Shaping a minibinder against a DUF1214 protein

The starting design was an 88-residue minibinder that laid its five-stranded sheet against a DUF1214 domain-containing protein from Bacillaceae. All the structures and outcomes here were computed, and none has been tested at the bench.

Target: MTNAVLGGLPKEEATYAVTYGDRSKTQLNGQNKYVIHFNNEELPKVREFWSITLYGMDHFFVENPINRYKIGSLTECLKFNADGSLDIYIQHEAPVGHESNWLPASEGDFYLMMRFYNGEKEILDRTYTIPPFKKVN

Starting design: MRTYAGVLIIDENINIVEEEFIEVEGYDIEEARKVVKKTLKKYAPNVEVDFDKLDVDEDEDELLAKLPFKDDDGRELTLDFSIYRRPQ

Structure prediction before any mutation:
């Protein structure tokens, strides 16, 4: 049987990834500080946009001083590094000097939802690997 | 420009157990309420909707909404959806 790709995937679809564990599969918790580092080639390949939303384990948005509940490719003032890489700081306290790239976390357990809108092949066939979360403490 | 809702049902272990994509007419809290009513009529038709528990964050690019609910079997579930626009 020959499978053929006849064009792009339907525009209305979104692709999702949920995570609640760090590199060691330990529950994400706001007593820790985490960085997601995307090398340039590791950025999600989408034709429209991607976002990361943070939720408490009760599934609600987490109140925070800057009213930011998600961060992603359309975030105004998101800063890329000079080599095209990107750091996203996931922590309860503001990361001094990196506030533009901060996704505020609760003080307790939390999980993340990534959404990919109009993803390219690697997103749709699930071969894209989200960079591991680095616990920085 | 067309508007869609990407709708998820998430179980108590944070697994996506249902996924739907629906074309919708608006981009606001009233449309989010319509998505809730339509979805719960399908998945929990005998459950009274508590809109006070609907948690919404509206941005220019996506409206995010969450609603915890119990289905008719008493399972603790969460309705998680986004409303977003796509170019035609």
């Amino acid at each position: 049987m020959t499978n053929a790709v006849l064009g792009g995937l339907p525009k209305e679809e979104a692709t999702y990834a949920v995570t609640y564990g760090d590199r060691s599969k330990t529950q994400l918790n706001g007593q820790n500080k985490y960085v997601i580092h995307f090398n340039n080639e590791e950025l999600p390949k989408v034709r429209e946009f991607w976002s990361i939303t943070l939720y408490g384990m009760d599934h609600f948005f987490v109140e925070n001083p800057i009213n930011r509940y998600k961060i992603g490719s359309l975030t105004e003032c998101l800063k890329f590094n000079a080599d095209g890489s990107l750091d996203i700081y996931i922590q309860h306290e503001a990361p001094v000097g990196h506030e533009s790239n901060w996704l505020p976390a609760s003080e307790g357990d939390f999980y993340l939802m990534m959404r990919f809108y109009n993803g390219e092949k690697e997103i749709l066939d699930r071969t894209y690997t989200i960079p591991p979360f680095k616990k920085v403490n | 420009m067309r508007t869609y809702a990407g709708v998820l049902i998430i179980d108590e272990n944070i697994n996506i157990v249902e996924e739907e994509f629906i074309e919708v007419e608006g981009y606001d809290i009233e449309e989010a309420r319509k998505v809730v009513k339509k979805t719960l009529k399908k998945y929990a038709p005998n459950v009274e909707v508590d809109f006070d528990k609907l948690d919404v964050d509206e941005d220019e690019d996506e409206l995010l909404a969450k609603l915890p609910f119990k289905d008719d079997d008493g399972r603790e579930l969460t309705l998680d959806f986004s409303i977003y626009r796509r170019p035609q």

On one side, the binder's L8, E19 and F21 rested against target Y16, while its loop residues I14 and I16 reached target M57, Y111 and V18. On the other, binder E62 paired with target K70, and binder D80 with target R115. Each step altered the best design so far, which we will call the reference. Substitutions are always in the binder, and target residues are identified as such.

Step 1. With I16L, predicted binding dropped sharply. In its loop, the isoleucine had rested on target V18, whereas leucine found no lasting partner. The binder shifted, and its L8, E19 and F21 all left target Y16. The two side chains are equally large, so the position of the branch probably mattered.

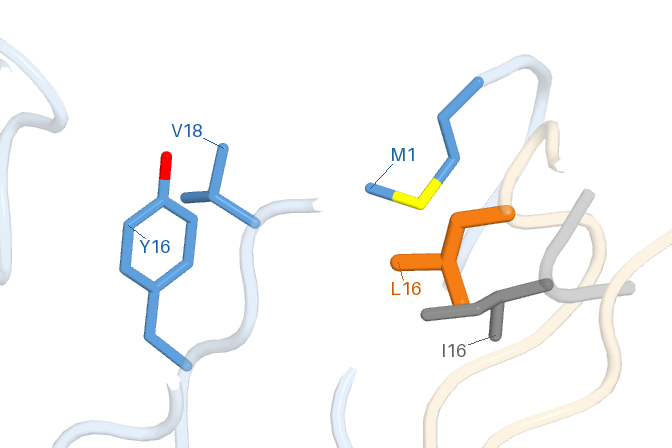
I16L near target Y16 and V18, with the old side chain in gray, the new one in orange and target residues in blue. The close-ups each come from a single predicted structure, whose polar contacts are dashed; the text follows the consensus of the predictions, so the two can differ.

Step 2. For N13L, predicted affinity was greatly diminished against the reference. This loop asparagine had only grazed target Y20, yet the variant could not be placed with confidence. So faint a contact does not explain the loss; asparagine may have supported the shape of the loop.

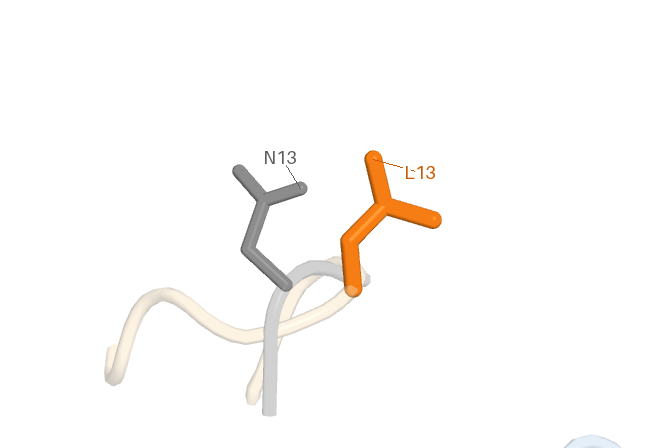
N13L, with no target residue close enough to be drawn.

Step 3. The E19Q variant was predicted to be a weaker binder than the reference. On strand 2, glutamate had lain against target Y16. Glutamine, similar in size but uncharged, hardly reached that ring, and binder F21 lost it too. A new hydrogen bond from binder Y84 to the backbone of target E13 apparently did not compensate.

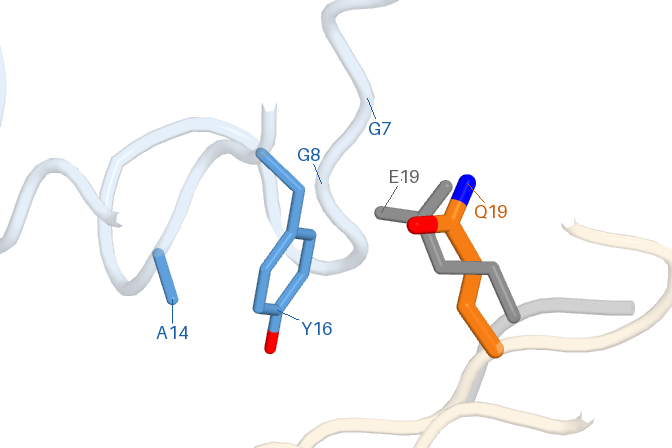
E19Q beside target A14 and Y16.

Step 4. With Y4F and E62Q in place, the modelled binder engaged the target far worse. On strand 1, F4 gained a contact with target L9 that tyrosine had lacked. On strand 4, Q62 kept the hydrogen bond to target Y117 but gave up the one to target S51 and the salt bridge to target K70. Losing that charge is the likelier cause, although neither substitution was tried alone.

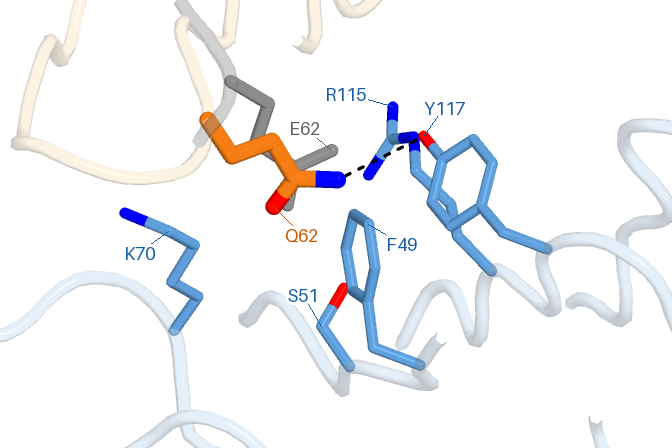
E62Q among target F49, S51, K70 and Y117.

Step 5. With G6L, predicted binding went up. Glycine on strand 1 had scarcely met target Y16, but leucine lay against target T15, Y16 and R115, presumably filling an empty space. The binder settled differently: its I10 reached target M113, and its I14 formed a backbone hydrogen bond to target T19. This variant became the reference.

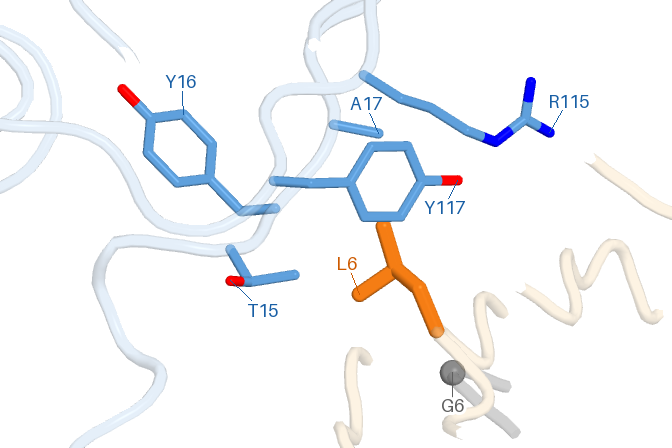
G6L against target T15, Y16 and R115.

Step 6. For D55Q, predicted affinity stayed about level with the reference. On strand 3, aspartate had touched target F60. The longer glutamine also reached target F61 and hydrogen-bonded to its backbone. The added contacts brought no clear benefit, and D55 stayed.

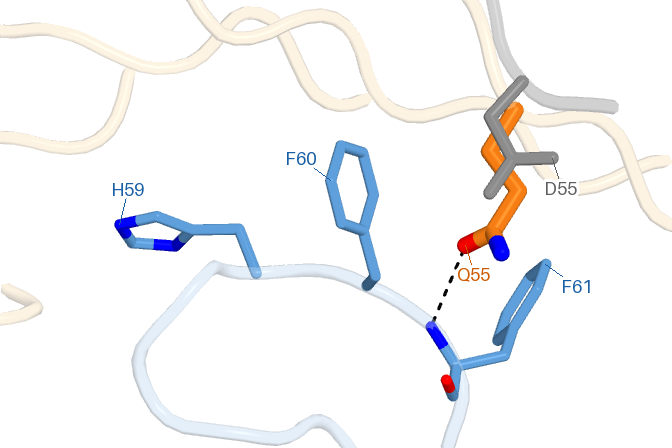
D55Q beside target F60 and F61.

Step 7. The I14N variant came out as the weaker binder in the prediction. Isoleucine had nestled among target T19, D22, M57 and Y111. Asparagine kept the backbone hydrogen bond, which needs no particular side chain, but lost the packing against target T19 and M57. A small polar group seemed a poor match for this partly hydrophobic spot.

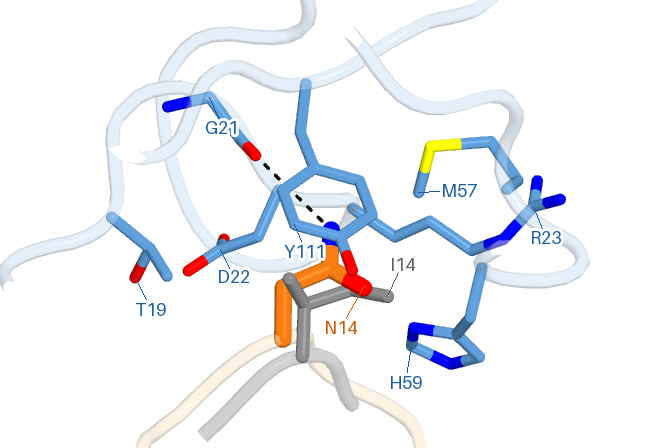
I14N among target T19, D22, M57 and Y111.

Step 8. Carrying L6G and I14L, the binder was expected to engage the target worse than the reference did. Glycine surrendered nearly all the contacts of L6. At position 14, leucine missed target T19 and M57 in its packing just as asparagine had, suggesting that shape mattered as well as hydrophobicity. Either substitution could have contributed.

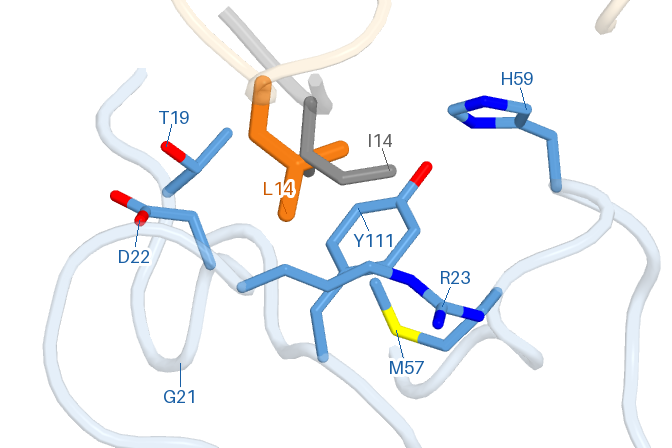
I14L among target T19, D22, M57 and Y111.

Step 9. With I14N and D80Y together, predicted binding fell steeply. No reliable placement emerged, so there were no new contacts to read. Tyrosine removed the strand 5 charge that had paired with target R115. Since I14N alone had done less harm, D80Y probably added to the damage.

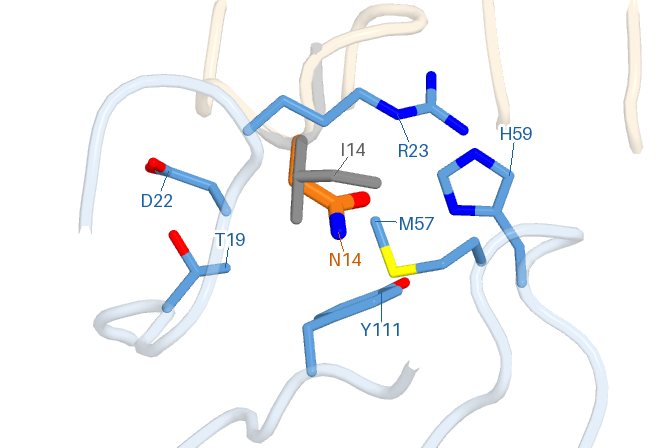
I14N near target T19, M57 and Y111, with the variant laid onto the earlier design's pose.

Step 10. For I16F with L64F, computed affinity was much reduced. Binder I16 had fitted against target A17, V18 and T19, and L64, on strand 4, against target F61 and K70. The model again found no convincing arrangement. Either ring may have been too bulky, but their effects could not be separated.

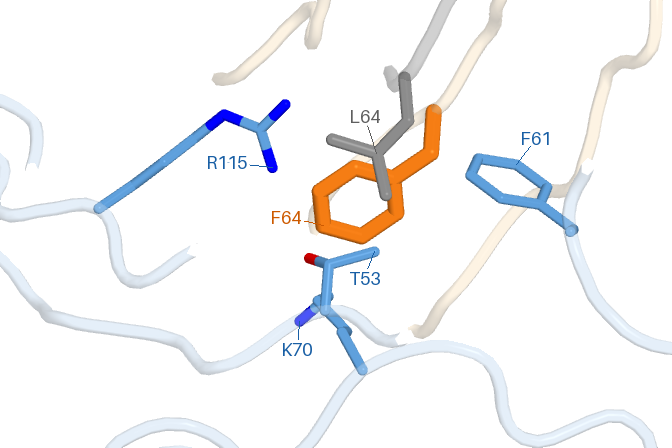
L64F near target T53, F61, K70 and R115.

Step 11. The L6P variant was predicted to be much the weaker binder. Proline touched target T15 but lost target Y16 and R115, and farther away binder E62 lost its hydrogen bond to target S51. Proline lacks the backbone NH used in strand pairing, so it may also have distorted the sheet.

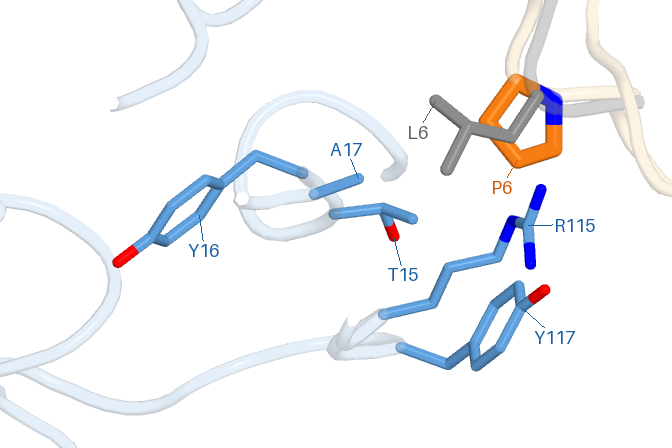
L6P beside target T15, Y16 and R115.

Step 12. With D80H in place, the target was engaged far worse in the model. Aspartate had touched target M113 and formed a salt bridge with target R115. Histidine did neither, merely brushing target H59 and Y111. Both replacements at this position removed the negative charge and added bulk, so a small acid appeared to suit it.

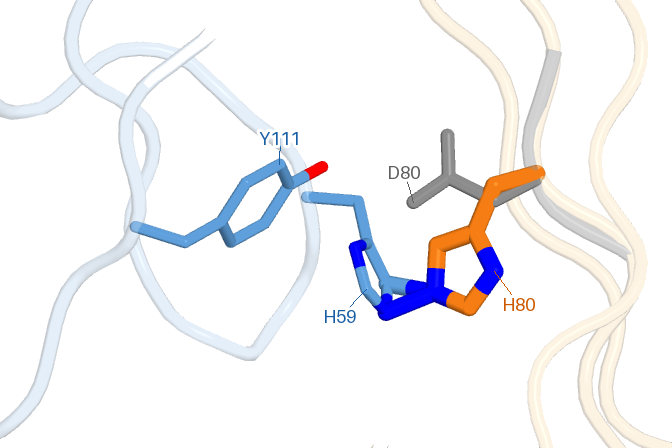
D80H near target H59 and Y111, with the old binder laid onto the new pose.

Step 13. With F81L, predicted binding rose. Neither side chain at this strand 5 position made steady contact with the target, so the effect was presumably indirect, perhaps through the binder's core. Binder L64 now touched target R115, and binder K66 hydrogen-bonded to target Y55, though it also came near the like charge of target R115. F81L joined G6L in the reference.

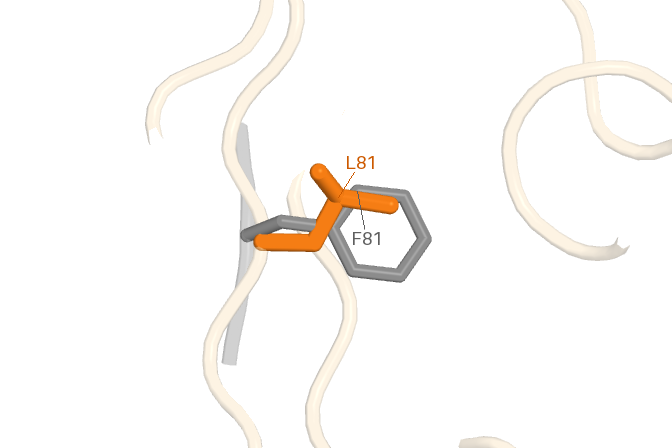
F81L, with no target residue near enough to be shown.

Step 14. For L6H with E19D, predicted affinity fell far below the reference. Histidine still touched target T15 and Y16, as leucine had, but brought a more polar surface. The shorter acid at position 19 traded a salt bridge with target R126 for one with target K11. The contacts alone did not explain so large a loss or assign it to either substitution.

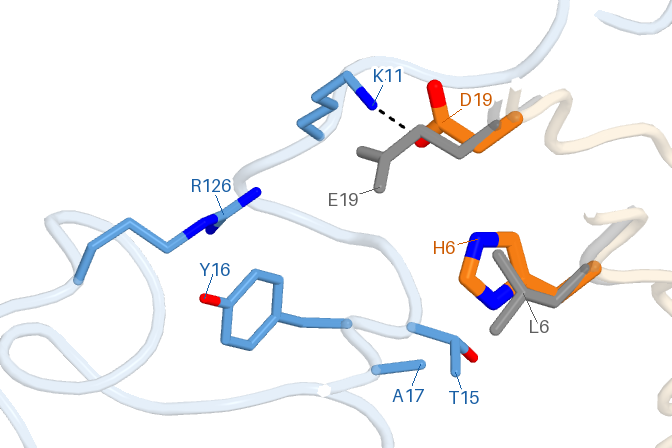
L6H and E19D with target K11, T15, Y16 and R126.

Step 15. The F21L variant was, by prediction, about as good a binder as the reference. On strand 2, leucine preserved the contacts with target E13 and T15 and added target L9. An aromatic ring therefore seemed unnecessary here, but with no clear gain F21 remained.

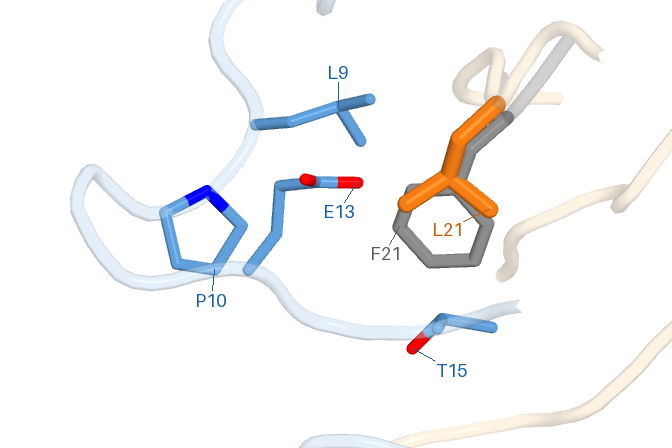
F21L beside target L9, E13 and T15.

Step 16. With I10Y, the modelled binder held the target far less well. On strand 1, isoleucine had leaned on target M113; tyrosine met target H59 instead. The binder moved, its L8 left target M113, and its I14 lost the backbone hydrogen bond to target T19. The larger ring probably could not fit the original arrangement.

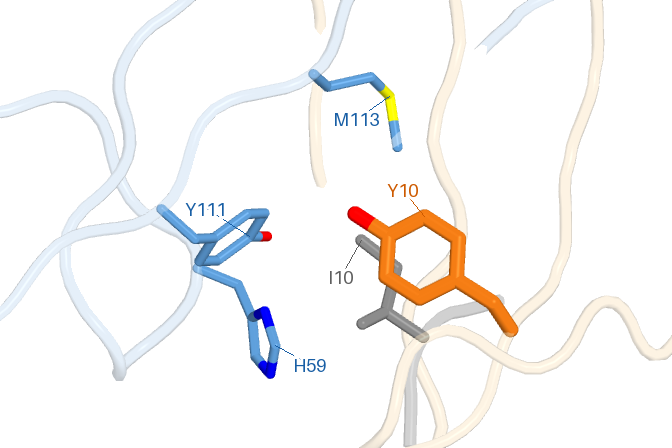
I10Y near target H59, Y111 and M113.

Step 17. With D57W and L64I, predicted binding increased. On strand 3, aspartate had touched only target F61, while tryptophan spread across target F61, Y69 and K70. Isoleucine at position 64 sat more loosely against target F61 and R115 than leucine had. A broad ring on an aromatic patch is a plausible source of the gain, but the substitutions were only tried together, and both entered the reference.

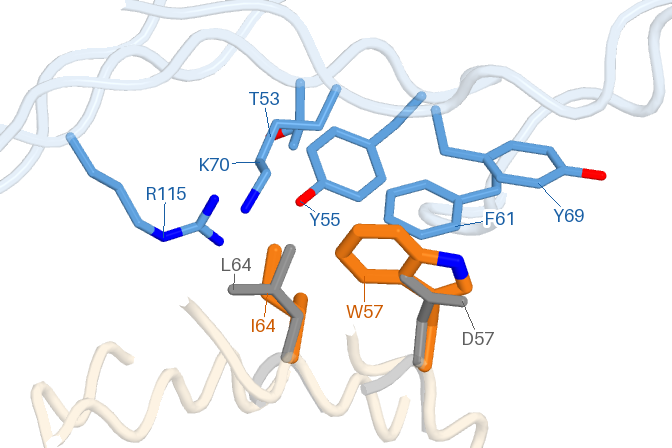
L64I and D57W with target F61, Y69, K70 and R115.

Step 18. For D61W, predicted affinity dropped well below the reference. The loop aspartate had touched target L74, and tryptophan added target F49. Elsewhere, however, binder I10 and D80 both lost target M113, and binder Y84 lost target E48. The local gain seems to have come at the expense of the wider fit.

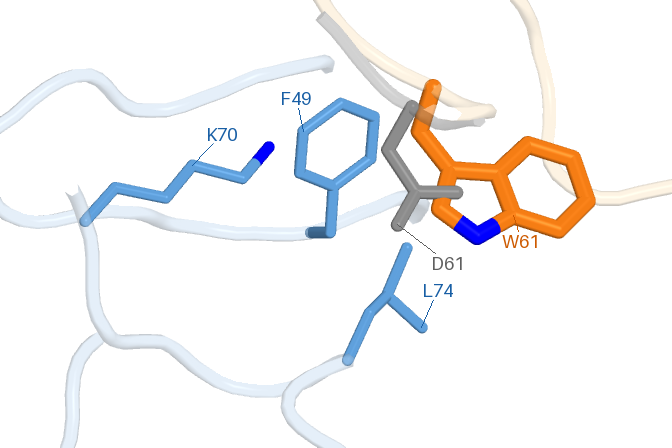
D61W near target F49, K70 and L74.

The best design was thus the one from step 17, carrying G6L, D57W, L64I and F81L. It was predicted to bind far better than the starting design, with a confidently modelled interface.

Final design: MRTYALVLIIDENINIVEEEFIEVEGYDIEEARKVVKKTLKKYAPNVEVDFDKLDVWEDEDELIAKLPFKDDDGRELTLDLSIYRRPQ

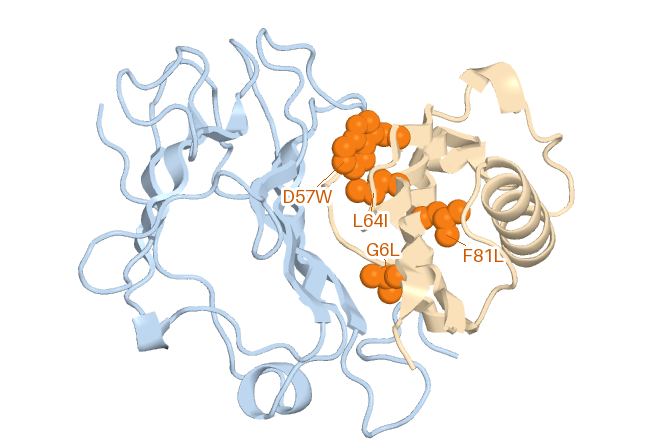
The final complex, with the target in pale blue, the binder in pale orange and the side chains that differ from the start as orange spheres.

So what did this target want? The predictions favored aliphatic side chains of the right shape along one side: leucine at binder position 6 against target Y16, isoleucine at 10 on target M113, and isoleucines at 14 and 16 around target A17 to T19, M57 and Y111. They favored acids at binder 62 and 80, facing target K70 and R115, and glutamate at 19, which ended up paired with target R126. Tryptophan at binder 57, together with isoleucine at 64, suited the patch around target F61 and Y69, and leucine at 81 helped without a steady contact of its own.

Binder positions 21 and 55 tolerated the alternatives tried. The predictions argued against proline at 6, large rings at 10, 61 and 80, removing those acids, and even leucine at 13 or 16. An extra contact was not enough in itself; what the predictions favored was added packing that kept the charge pairs and the hold on target M113.